Researcher: The target is a transcriptional regulatory protein from Nitrobacteraceae.

Target sequence: MTKKSTPKRGRPTKDLAGDVQVRILDAAQQLFLEKGYRSASIDDISELAPASKPTIYAHFPGKEALFAAVVARTISRLTDFEGVEPEGRTLHDKLSNLGTTIVEKLIEESLGMVRATIAEAQRFPELSRNVHDAARDRSVNAVSQLLNEATQKLARAPKGPFSGKRSLATAQIFLDLILLPMLFRSLVGETPKELRRELPSFMRERVGFFLAACEADWTP

Starting minibinder: SEENDARLAEVLAALERIRDALEDILEREDLSPAEILETLAAHVEDVPSEPLRIPDDPDKDGQLIVEEGVLSLFKREYDEAKRVVEAQS

In silico complex, binder last:
């Protein structure tokens, strides 16, 4: 009587064990947010990931490289609008929903890391600038595309503020109106919970102001 | 229209002042929240707020959504941040 175990299938290990870089970055991000850059240690990251210190160093040579990698990932996630569809019947509703999504991503995903990067600005000056530039560029493109699509669907004149090259500058105005105040309030110590509490009325006011400034009455 | 372009240019200019304040904050080290607030205030204190008016529209009776310029809106954020900083001390 012969017993044979089923041969192991050659499948890659999934999320729990497969991508050690992701586990290391997740642990590092959590510790940078909880303790700040200076107090976070490779030892703590090794325990939390988990990953051995040699494995961590093989991917990220030191805490500085790890911090830069966490920031870069944060920027990428903040600006990933794939699958985000602005809901609503009017341009006002669509902008409000998109703007709310953008601000909620900032509050949830990146505001802590933005503050941590600013706290280390002397050590990481280019990284601080890159956080602002990268997030702005991708968000500007998302808003600009929405404005362009609104113009096309309504067969509006192609020279309005929502079309062509003008839509990029107009999208920049919208984003500055909603992001700069939230960043400033966070920098002076307001918590994510405080910011979220005011977000619905804040967004309605800012979208209303933006559309009035554009002379765009898109409401039915 | 030319009035729309002038209005948007005013909004862009005001926002540039806010961005300049942020850049100054980012270039300096060890600023407390109160010092951050003072830096922002210094960049916007002497810029007058000019209201934007929505034309009255019979189909939208009585709605004046925004009568203030962009710096007035950021003044509200400044005042809120000031309240938070004072509460922390």
């Amino acid at each position: 009587m012969t017993k044979k175990s089923t041969p192991k299938r050659g499948r890659p290990t999934k999320d729990l064990a497969g991508d050690v870089q992701v586990r290391i970055l997740d642990a590092a991000q959590q510790l940078f947010l909880e303790k700040g850059y200076r107090s976070a240690s490779i030892d703590d990251i090794s325990e939390l990931a988990p990953a051995s210190k040699p494995t961590i160093y093989a991917h990220f040579p030191g805490k500085e490289a790890l911090f830069a990698a966490v920031v870069a990932r944060t920027i990428s996630r903040l600006t990933d609008f794939e699958g985000v569809e602005p809901e609503g019947r009017t341009l006002h509703d669509k902008l409000s929903n998109l703007g709310t999504t953008i601000v909620e991503k900032l509050i949830e995903e990146s505001l802590g890391m933005v503050r941590a990067t600013i706290a280390e600005a002397q050590r990481f000056p280019e990284l601080s600038r890159n956080v602002h530039d990268a997030a702005r560029d991708r968000s500007v493109n998302a808003v600009s595309q929405l404005l362009n699509e609104a113009t096309q669907k309504l067969a509006r004149a192609p020279k309005g503020p929502f079309s062509g090259k003008r839509s990029l500058a107009t999208a920049q105005i919208f984003l500055d109106l909603i992001l700069l105040p939230m960043l400033f309030r966070s920098l002076v110590g307001e918590t994510p919970k405080e910011l979220r509490r005011e977000l619905p009325s804040f967004m309605r006011e800012r979208v209303g102001f933006f559309l009035a400034a554009c002379e765009a009455d898109w409401t039915p | 229209s030319e009035e729309n372009d002038a209005r948007l240019a005013e909004v862009l200019a005001a926002l540039e002042r806010i961005r300049d304040a942020l850049e100054d904050i980012l270039e300096r080290e060890d600023l407390s929240p109160a010092e951050i607030l003072e830096t922002l205030a210094a960049h916007v204190e002497d810029v007058p707020s000019e209201p934007l008016r929505i034309p009255d529209d019979p189909d939208k009776d009585g709605q004046l959504i925004v009568e203030e310029g962009v710096l007035s809106l950021f003044k509200r954020e400044y005042d809120e941040a000031k309240r938070v900083v004072e509460a922390q001390s």

All structures and outcomes here are predictions, with no measurements behind them.

What does Ser1Asn/Pro33Trp do to the binder?

Modeller: Ser1 has no stable contact, while Pro33, in helix 2, rests on target Val188. The predicted effect is strongly negative, so the starting design remains the parent sequence. No reliable binding pose emerges, though tryptophan may be too bulky here.

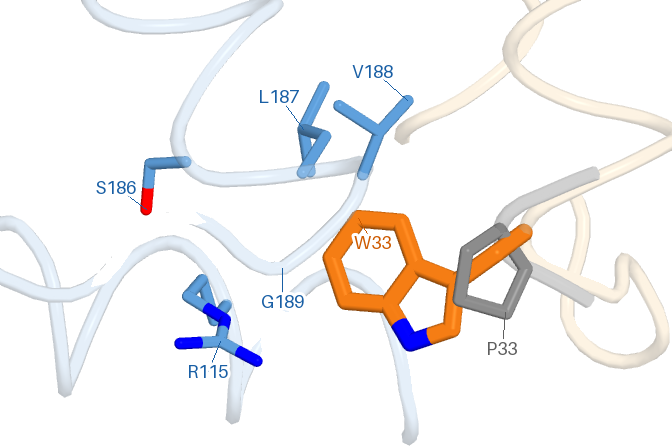
Pro33Trp is overlaid on the parent pose near target Leu187 and Val188, with the old side chain gray, the new one orange and target residues blue. Throughout, dashed lines are the polar contacts of just the one model drawn; the text follows the consensus of the predictions, so the two can differ.

Researcher: What about Leu15Met/Ile36Leu?

Modeller: Leu15, in helix 1, touches target Ile173 and Asp176; Ile36, in helix 2, meets target Leu187 and Val188. The pair is computed to be very unfavorable. Its placement is uncertain, but both mutations preserve hydrophobicity, so shape may matter.

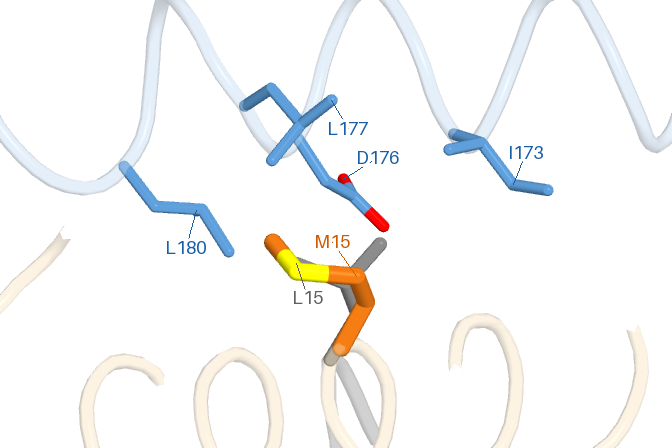
Leu15Met is shown with target Ile173, Asp176 and Leu180.

Researcher: And Leu22Phe/Leu73Lys?

Modeller: Leu22, in helix 1, sits against target Leu180, Leu183 and Phe184. Leu73, in helix 3, touches target Arg206 and Phe209, with a backbone hydrogen bond to that arginine. This is predicted to impair binding severely, leaving no trustworthy pose. Crowding by the ring or repulsion between lysine and arginine could contribute.

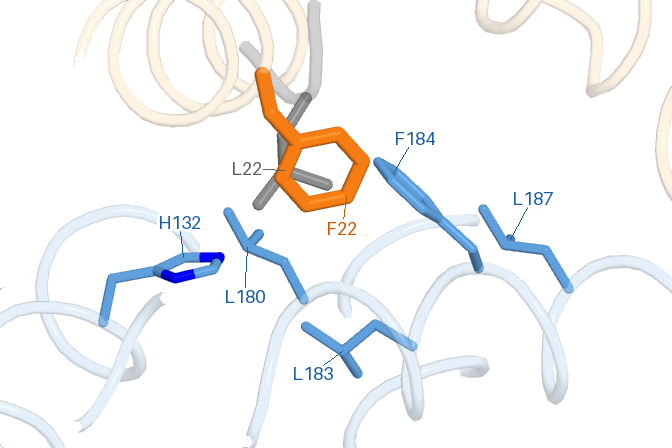
Leu22Phe is shown among target Leu180, Leu183 and Phe184.

Researcher: How does Val11Trp/Glu77Trp fare?

Modeller: Val11, in helix 1, grazes target Ile173. Glu77, in helix 3, contacts target Pro181 and Arg185 and forms a salt bridge with Arg206. The mutant is predicted to be very harmful. Its contacts are unresolved, but tryptophan cannot preserve that charge pair.

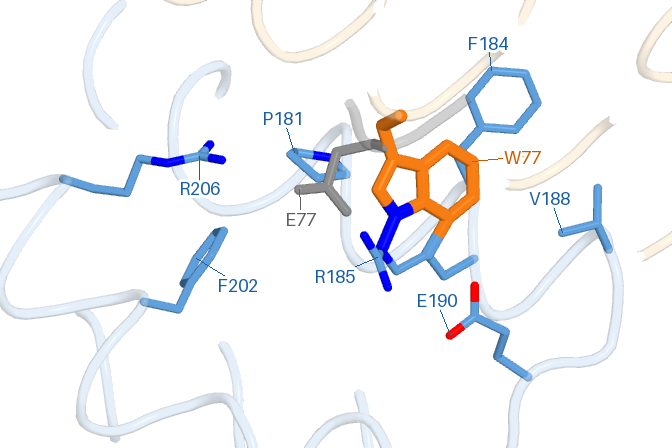
Glu77Trp appears beside target Pro181, Arg185 and Arg206.

Researcher: What happens with Leu15Ile/Pro33Met?

Modeller: Leu15 lies on target Ile173 and Asp176, and Pro33 on target Val188. The computed effect is strongly negative. Without a dependable pose, neither mutation can be singled out.

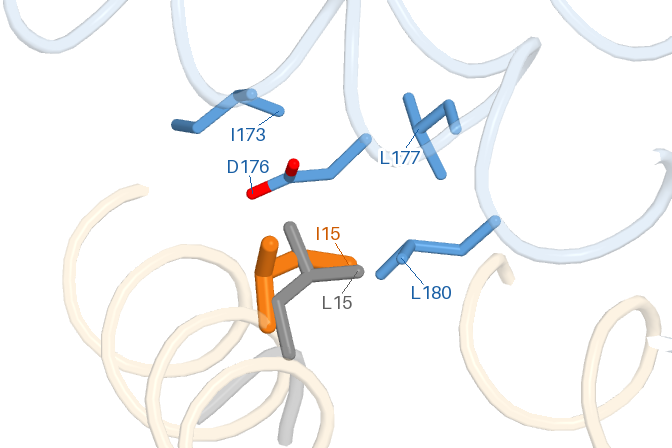
Leu15Ile is drawn with target Ile173, Asp176 and Leu177.

Researcher: And Leu22Tyr/Glu80Tyr?

Modeller: Leu22 occupies the hydrophobic patch around target Leu183, while Glu80, in helix 3, sits near the like-charged target Glu190. The pair is computed to be unfavorable and cannot be placed reliably. Accommodating tyrosine in the patch may cost more than relieving repulsion gains.

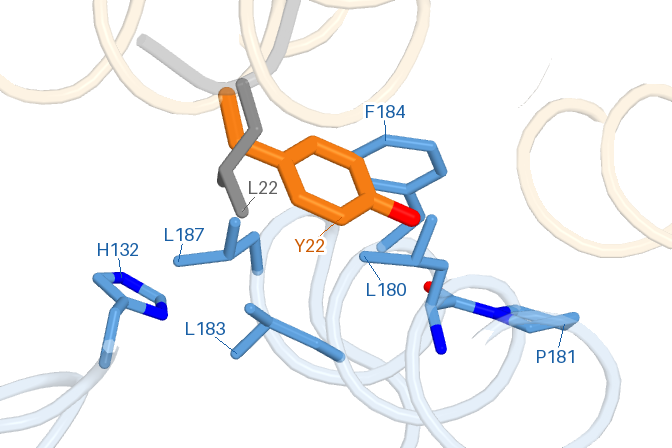
Leu22Tyr is overlaid on the parent pose near target Leu180, Leu183 and Phe184.

Researcher: What about Leu52Pro/Glu80Pro?

Modeller: Leu52 reaches from a loop to target Phe209, and Glu80 neighbors target Glu190. A large negative effect is predicted, with no settled pose. Proline lacks a backbone amide hydrogen and restricts the chain, so it could disturb helix 3 or the loop.

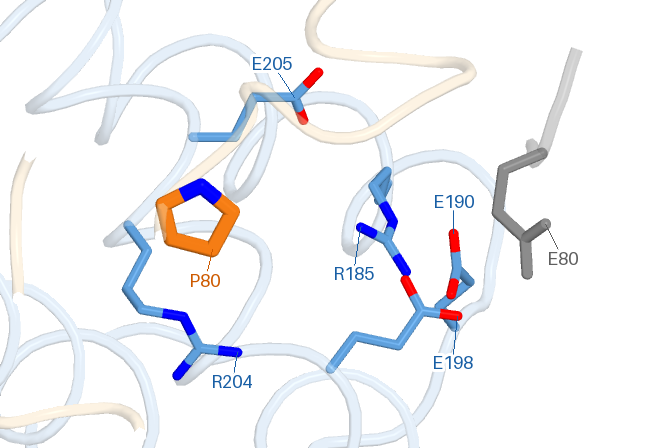
Glu80Pro is overlaid on the parent pose near target Arg185 and Glu190.

Researcher: How about Asp5Gln/Val85Ile?

Modeller: Asp5, in helix 1, forms a salt bridge with target Arg166; Val85, in helix 3, brushes target Val188. The mutations are predicted to impair binding. The arrangement is uncertain, though losing the aspartate's charge is a plausible cause.

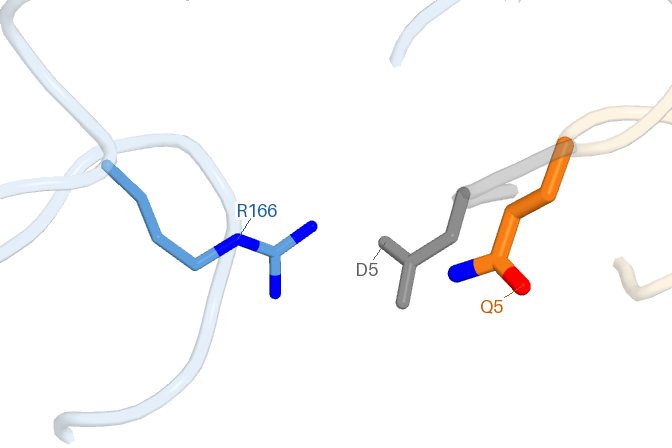
Asp5Gln is overlaid on the parent pose beside target Arg166.

Researcher: And Leu8Val/Glu77Leu?

Modeller: Leu8, in helix 1, touches target Ile173 and Ala213, and Glu77 pairs with target Arg206. This is computed to be highly unfavorable. New contacts cannot be assigned, but valine's shorter reach or the missing salt bridge might be responsible.

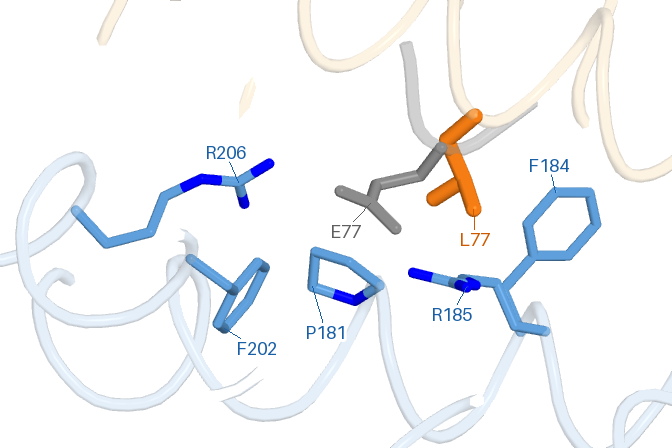
Glu77Leu is shown with target Phe184, Arg185 and Arg206.

Researcher: What does Glu68Ile/Phe74Asp do?

Modeller: Both lie in helix 3, where Glu68 has no consistent contact and Phe74 covers target Leu180 and Pro181. The predicted effect is strongly negative, with no credible pose. Aspartate probably suits that surface poorly, since burying an unpaired charge is costly.

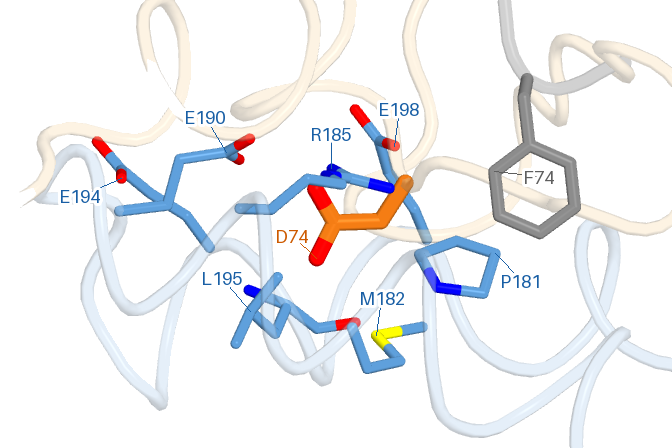
Phe74Asp is overlaid on the parent pose near target Pro181, Met182 and Arg185.

Researcher: And Arg7Ala/Leu22Phe?

Modeller: Arg7, in helix 1, leans on target Ala213, and Leu22 on the patch around target Leu183. The pair is predicted to be harmful. Placement is unclear; lost packing at 7 or crowding at 22 could explain it.

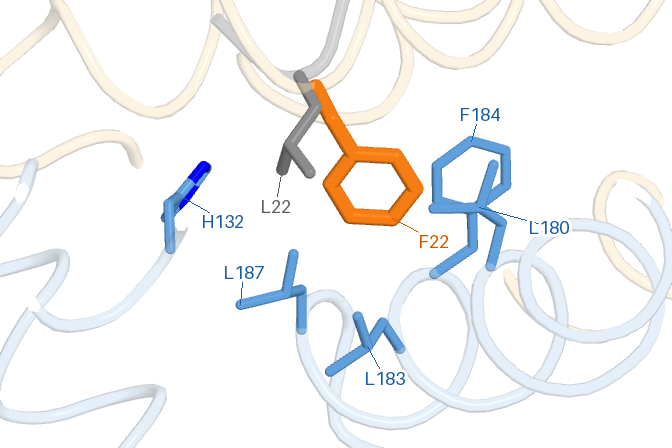
Leu22Phe appears with target His132, Leu183 and Leu187.

Researcher: What about Leu22Tyr/Leu73Gln?

Modeller: Leu22 meets that same patch, and Leu73 meets target Arg206 and Phe209. These mutations are predicted to impair binding greatly. There is no reliable geometry to inspect, but a ring at 22 is again a suspect.

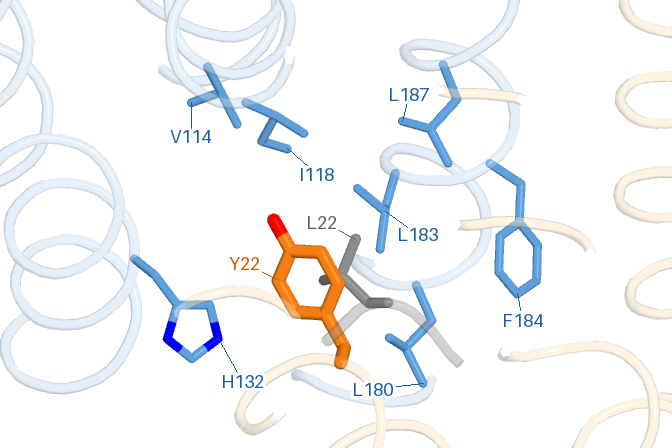
Leu22Tyr is drawn among target Ile118, Leu183 and Phe184.

Researcher: How does Leu73Ser/Glu77Ser compare?

Modeller: Both original residues engage target Arg206, Glu77 through a salt bridge. The computed effect is negative, and the pose is unresolved. Removing the charge at 77 may be the cost, although the two serines' effects cannot be separated here.

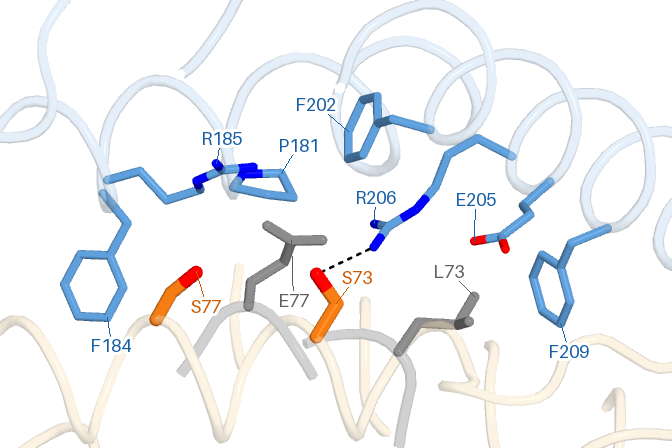
Leu73Ser/Glu77Ser is shown with target Arg185, Arg206 and Phe209.

Researcher: And Leu8Asp/Leu22Glu?

Modeller: Leu8 contacts target Ile173 and Ala213; Leu22 contacts target Leu180, Leu183 and Phe184. The result is computed to be very unfavorable, without a convincing pose. These nonpolar surfaces probably cannot compensate carboxylates for losing their surrounding water.

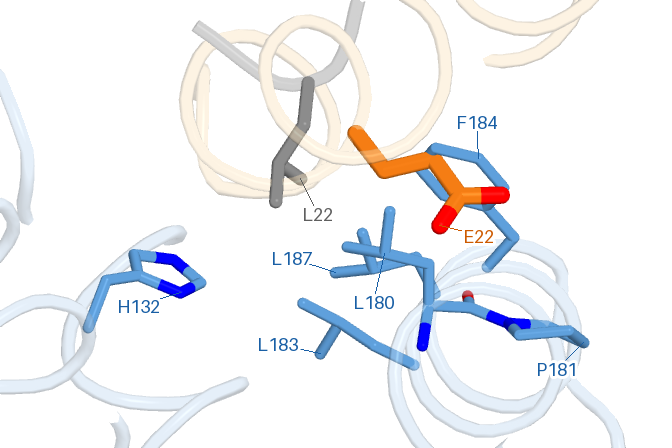
Leu22Glu is overlaid on the parent pose near target Leu180, Leu183 and Phe184.

Researcher: What happens with Leu22Ile/Leu37Tyr?

Modeller: Leu22 sits in its hydrophobic patch, while Leu37, in helix 2, has no persistent target contact. This is predicted to be harmful. The pose is too uncertain for contacts to explain why.

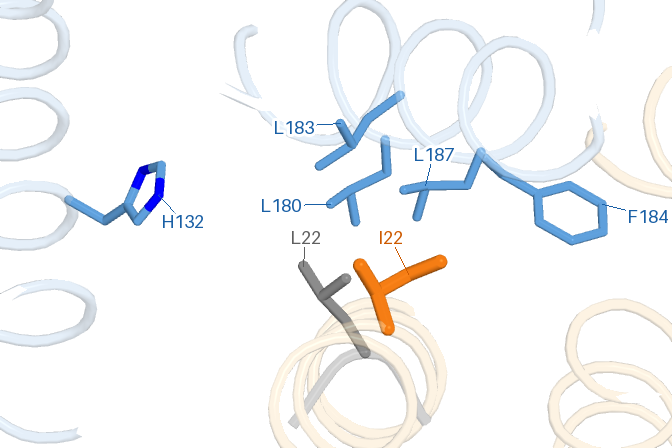
Leu22Ile appears beside target Leu180, Phe184 and Leu187.

Researcher: And Glu77Trp/Gln88Val?

Modeller: Glu77 pairs with target Arg206; Gln88, late in helix 3, has no regular target partner. The predicted effect is strongly negative. The binder cannot be placed with confidence, but every mutant replacing Glu77 has lost ground, suggesting its charge matters.

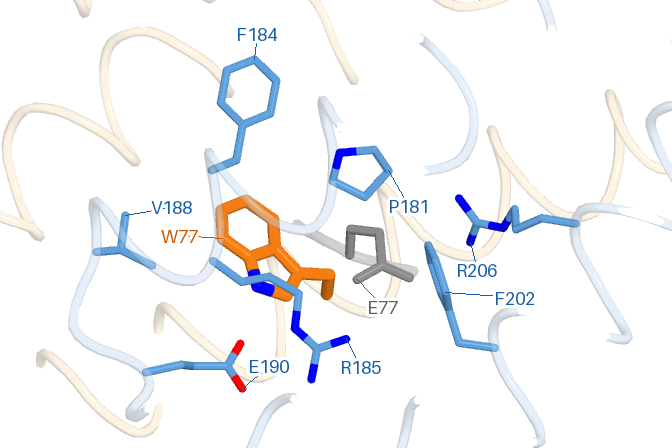
Glu77Trp is overlaid on the parent pose near target Phe184, Arg185 and Arg206.

Researcher: What about Leu15Tyr/Leu26Ala?

Modeller: In helix 1, Leu15 touches target Ile173 and Asp176, and Leu26 touches target Ile118. The pair is predicted to improve binding greatly, and this mutant becomes the parent sequence.

Tyr15 hydrogen-bonds to target Asp176 and lies against both it and Leu180, while Ala26 contacts target Ile118 and Leu187. The binder shifts, bringing its Ile54 and Ile65 onto target Ala213 and its Gln63 onto target Ile173. Binder Asp5 loses its salt bridge, and Leu8 and Leu12 leave target Ile173.

Tyrosine may suit this mixed surface by offering both a ring and a hydroxyl, which methionine and isoleucine lack. The smaller alanine may also allow the shift, so neither mutation takes sole credit.

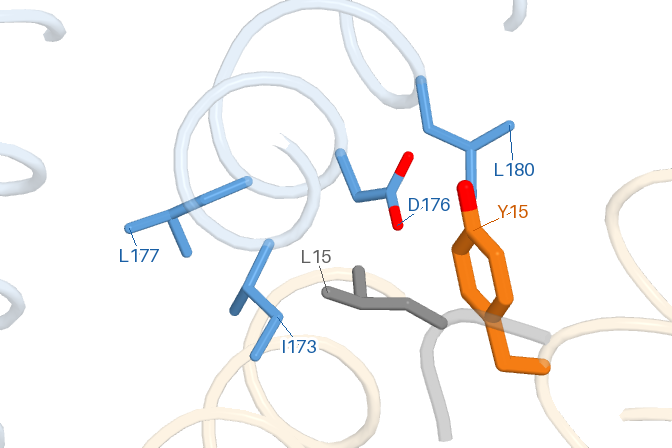
Leu15Tyr is shown with target Ile173, Asp176 and Leu180.

Researcher: And Glu67Ala/Leu73Ser on that parent sequence?

Modeller: There, Glu67, in helix 3, rests on target Ile173 near the like-charged Asp176, and Leu73 rests on target Arg206. The pair is predicted to be helpful and is carried forward.

Ala67 keeps the contact with target Ile173, and Ser73 hydrogen-bonds to target Arg206. Binder Leu12 regains target Ile173, binder Arg19 forms a salt bridge with target Asp176, and binder Leu22 picks up target Leu183, although Tyr15 leaves target Leu180.

Relief of charge repulsion may contribute. Ser73 also appeared in an unfavorable mutant alongside Glu77Ser, so its value may depend on the pose or on keeping Glu77, or Ala67 may supply the gain.

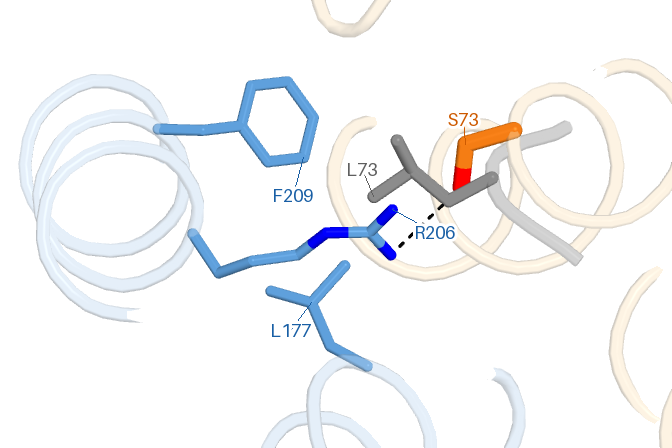
Leu73Ser is drawn with target Leu177, Arg206 and Phe209.

Researcher: Which design ranks highest overall?

Modeller: The one carrying Leu15Tyr/Leu26Ala/Glu67Ala/Leu73Ser, which is computed to be far more favorable than the start and has a confidently predicted interface.

Its sequence: SEENDARLAEVLAAYERIRDALEDIAEREDLSPAEILETLAAHVEDVPSEPLRIPDDPDKDGQLIVAEGVLSSFKREYDEAKRVVEAQS

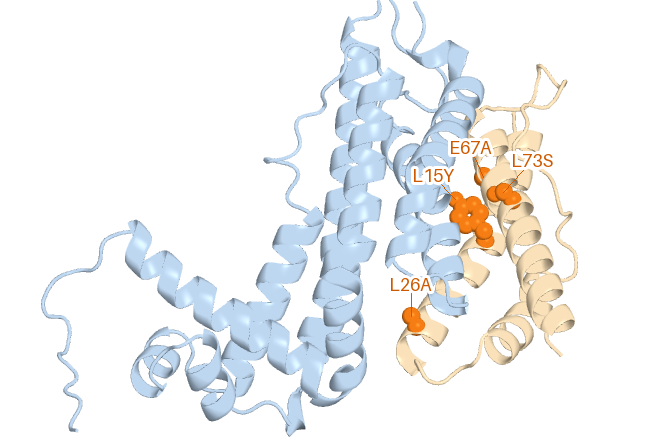
The whole final complex shows the target in pale blue and the binder in pale orange, with side chains that differ from the start as orange spheres.

Researcher: What does this target want from a binder?

Modeller: The predictions favor hydrophobic coverage of two areas. Target Leu180, Leu183, Phe184, Leu187 and Val188 take nonpolar side chains, including binder Leu22, Pro33, Ile36, Leu37, Leu40 and Phe74. Target Ile173, Leu177, Phe209 and Ala213 are covered by the binder's aliphatic Leu12, Leu52, Ile54, Ile65, Val66 and Val70, with a small, neutral Ala67.

Around these, they favor matched polar partners: binder Tyr15 and Arg19 for target Asp176, binder Asp61 and Gln63 for target Arg166, and binder Glu77 for target Arg185 and Arg206, with binder Ser73 also bonding to the latter.

They argue against acids at binder positions 22, 67 and 74, aromatic rings at 22, replacing Pro33 or Glu77, and introducing proline into helix 3. Because every mutation came paired with another, these preferences for individual positions remain inferences.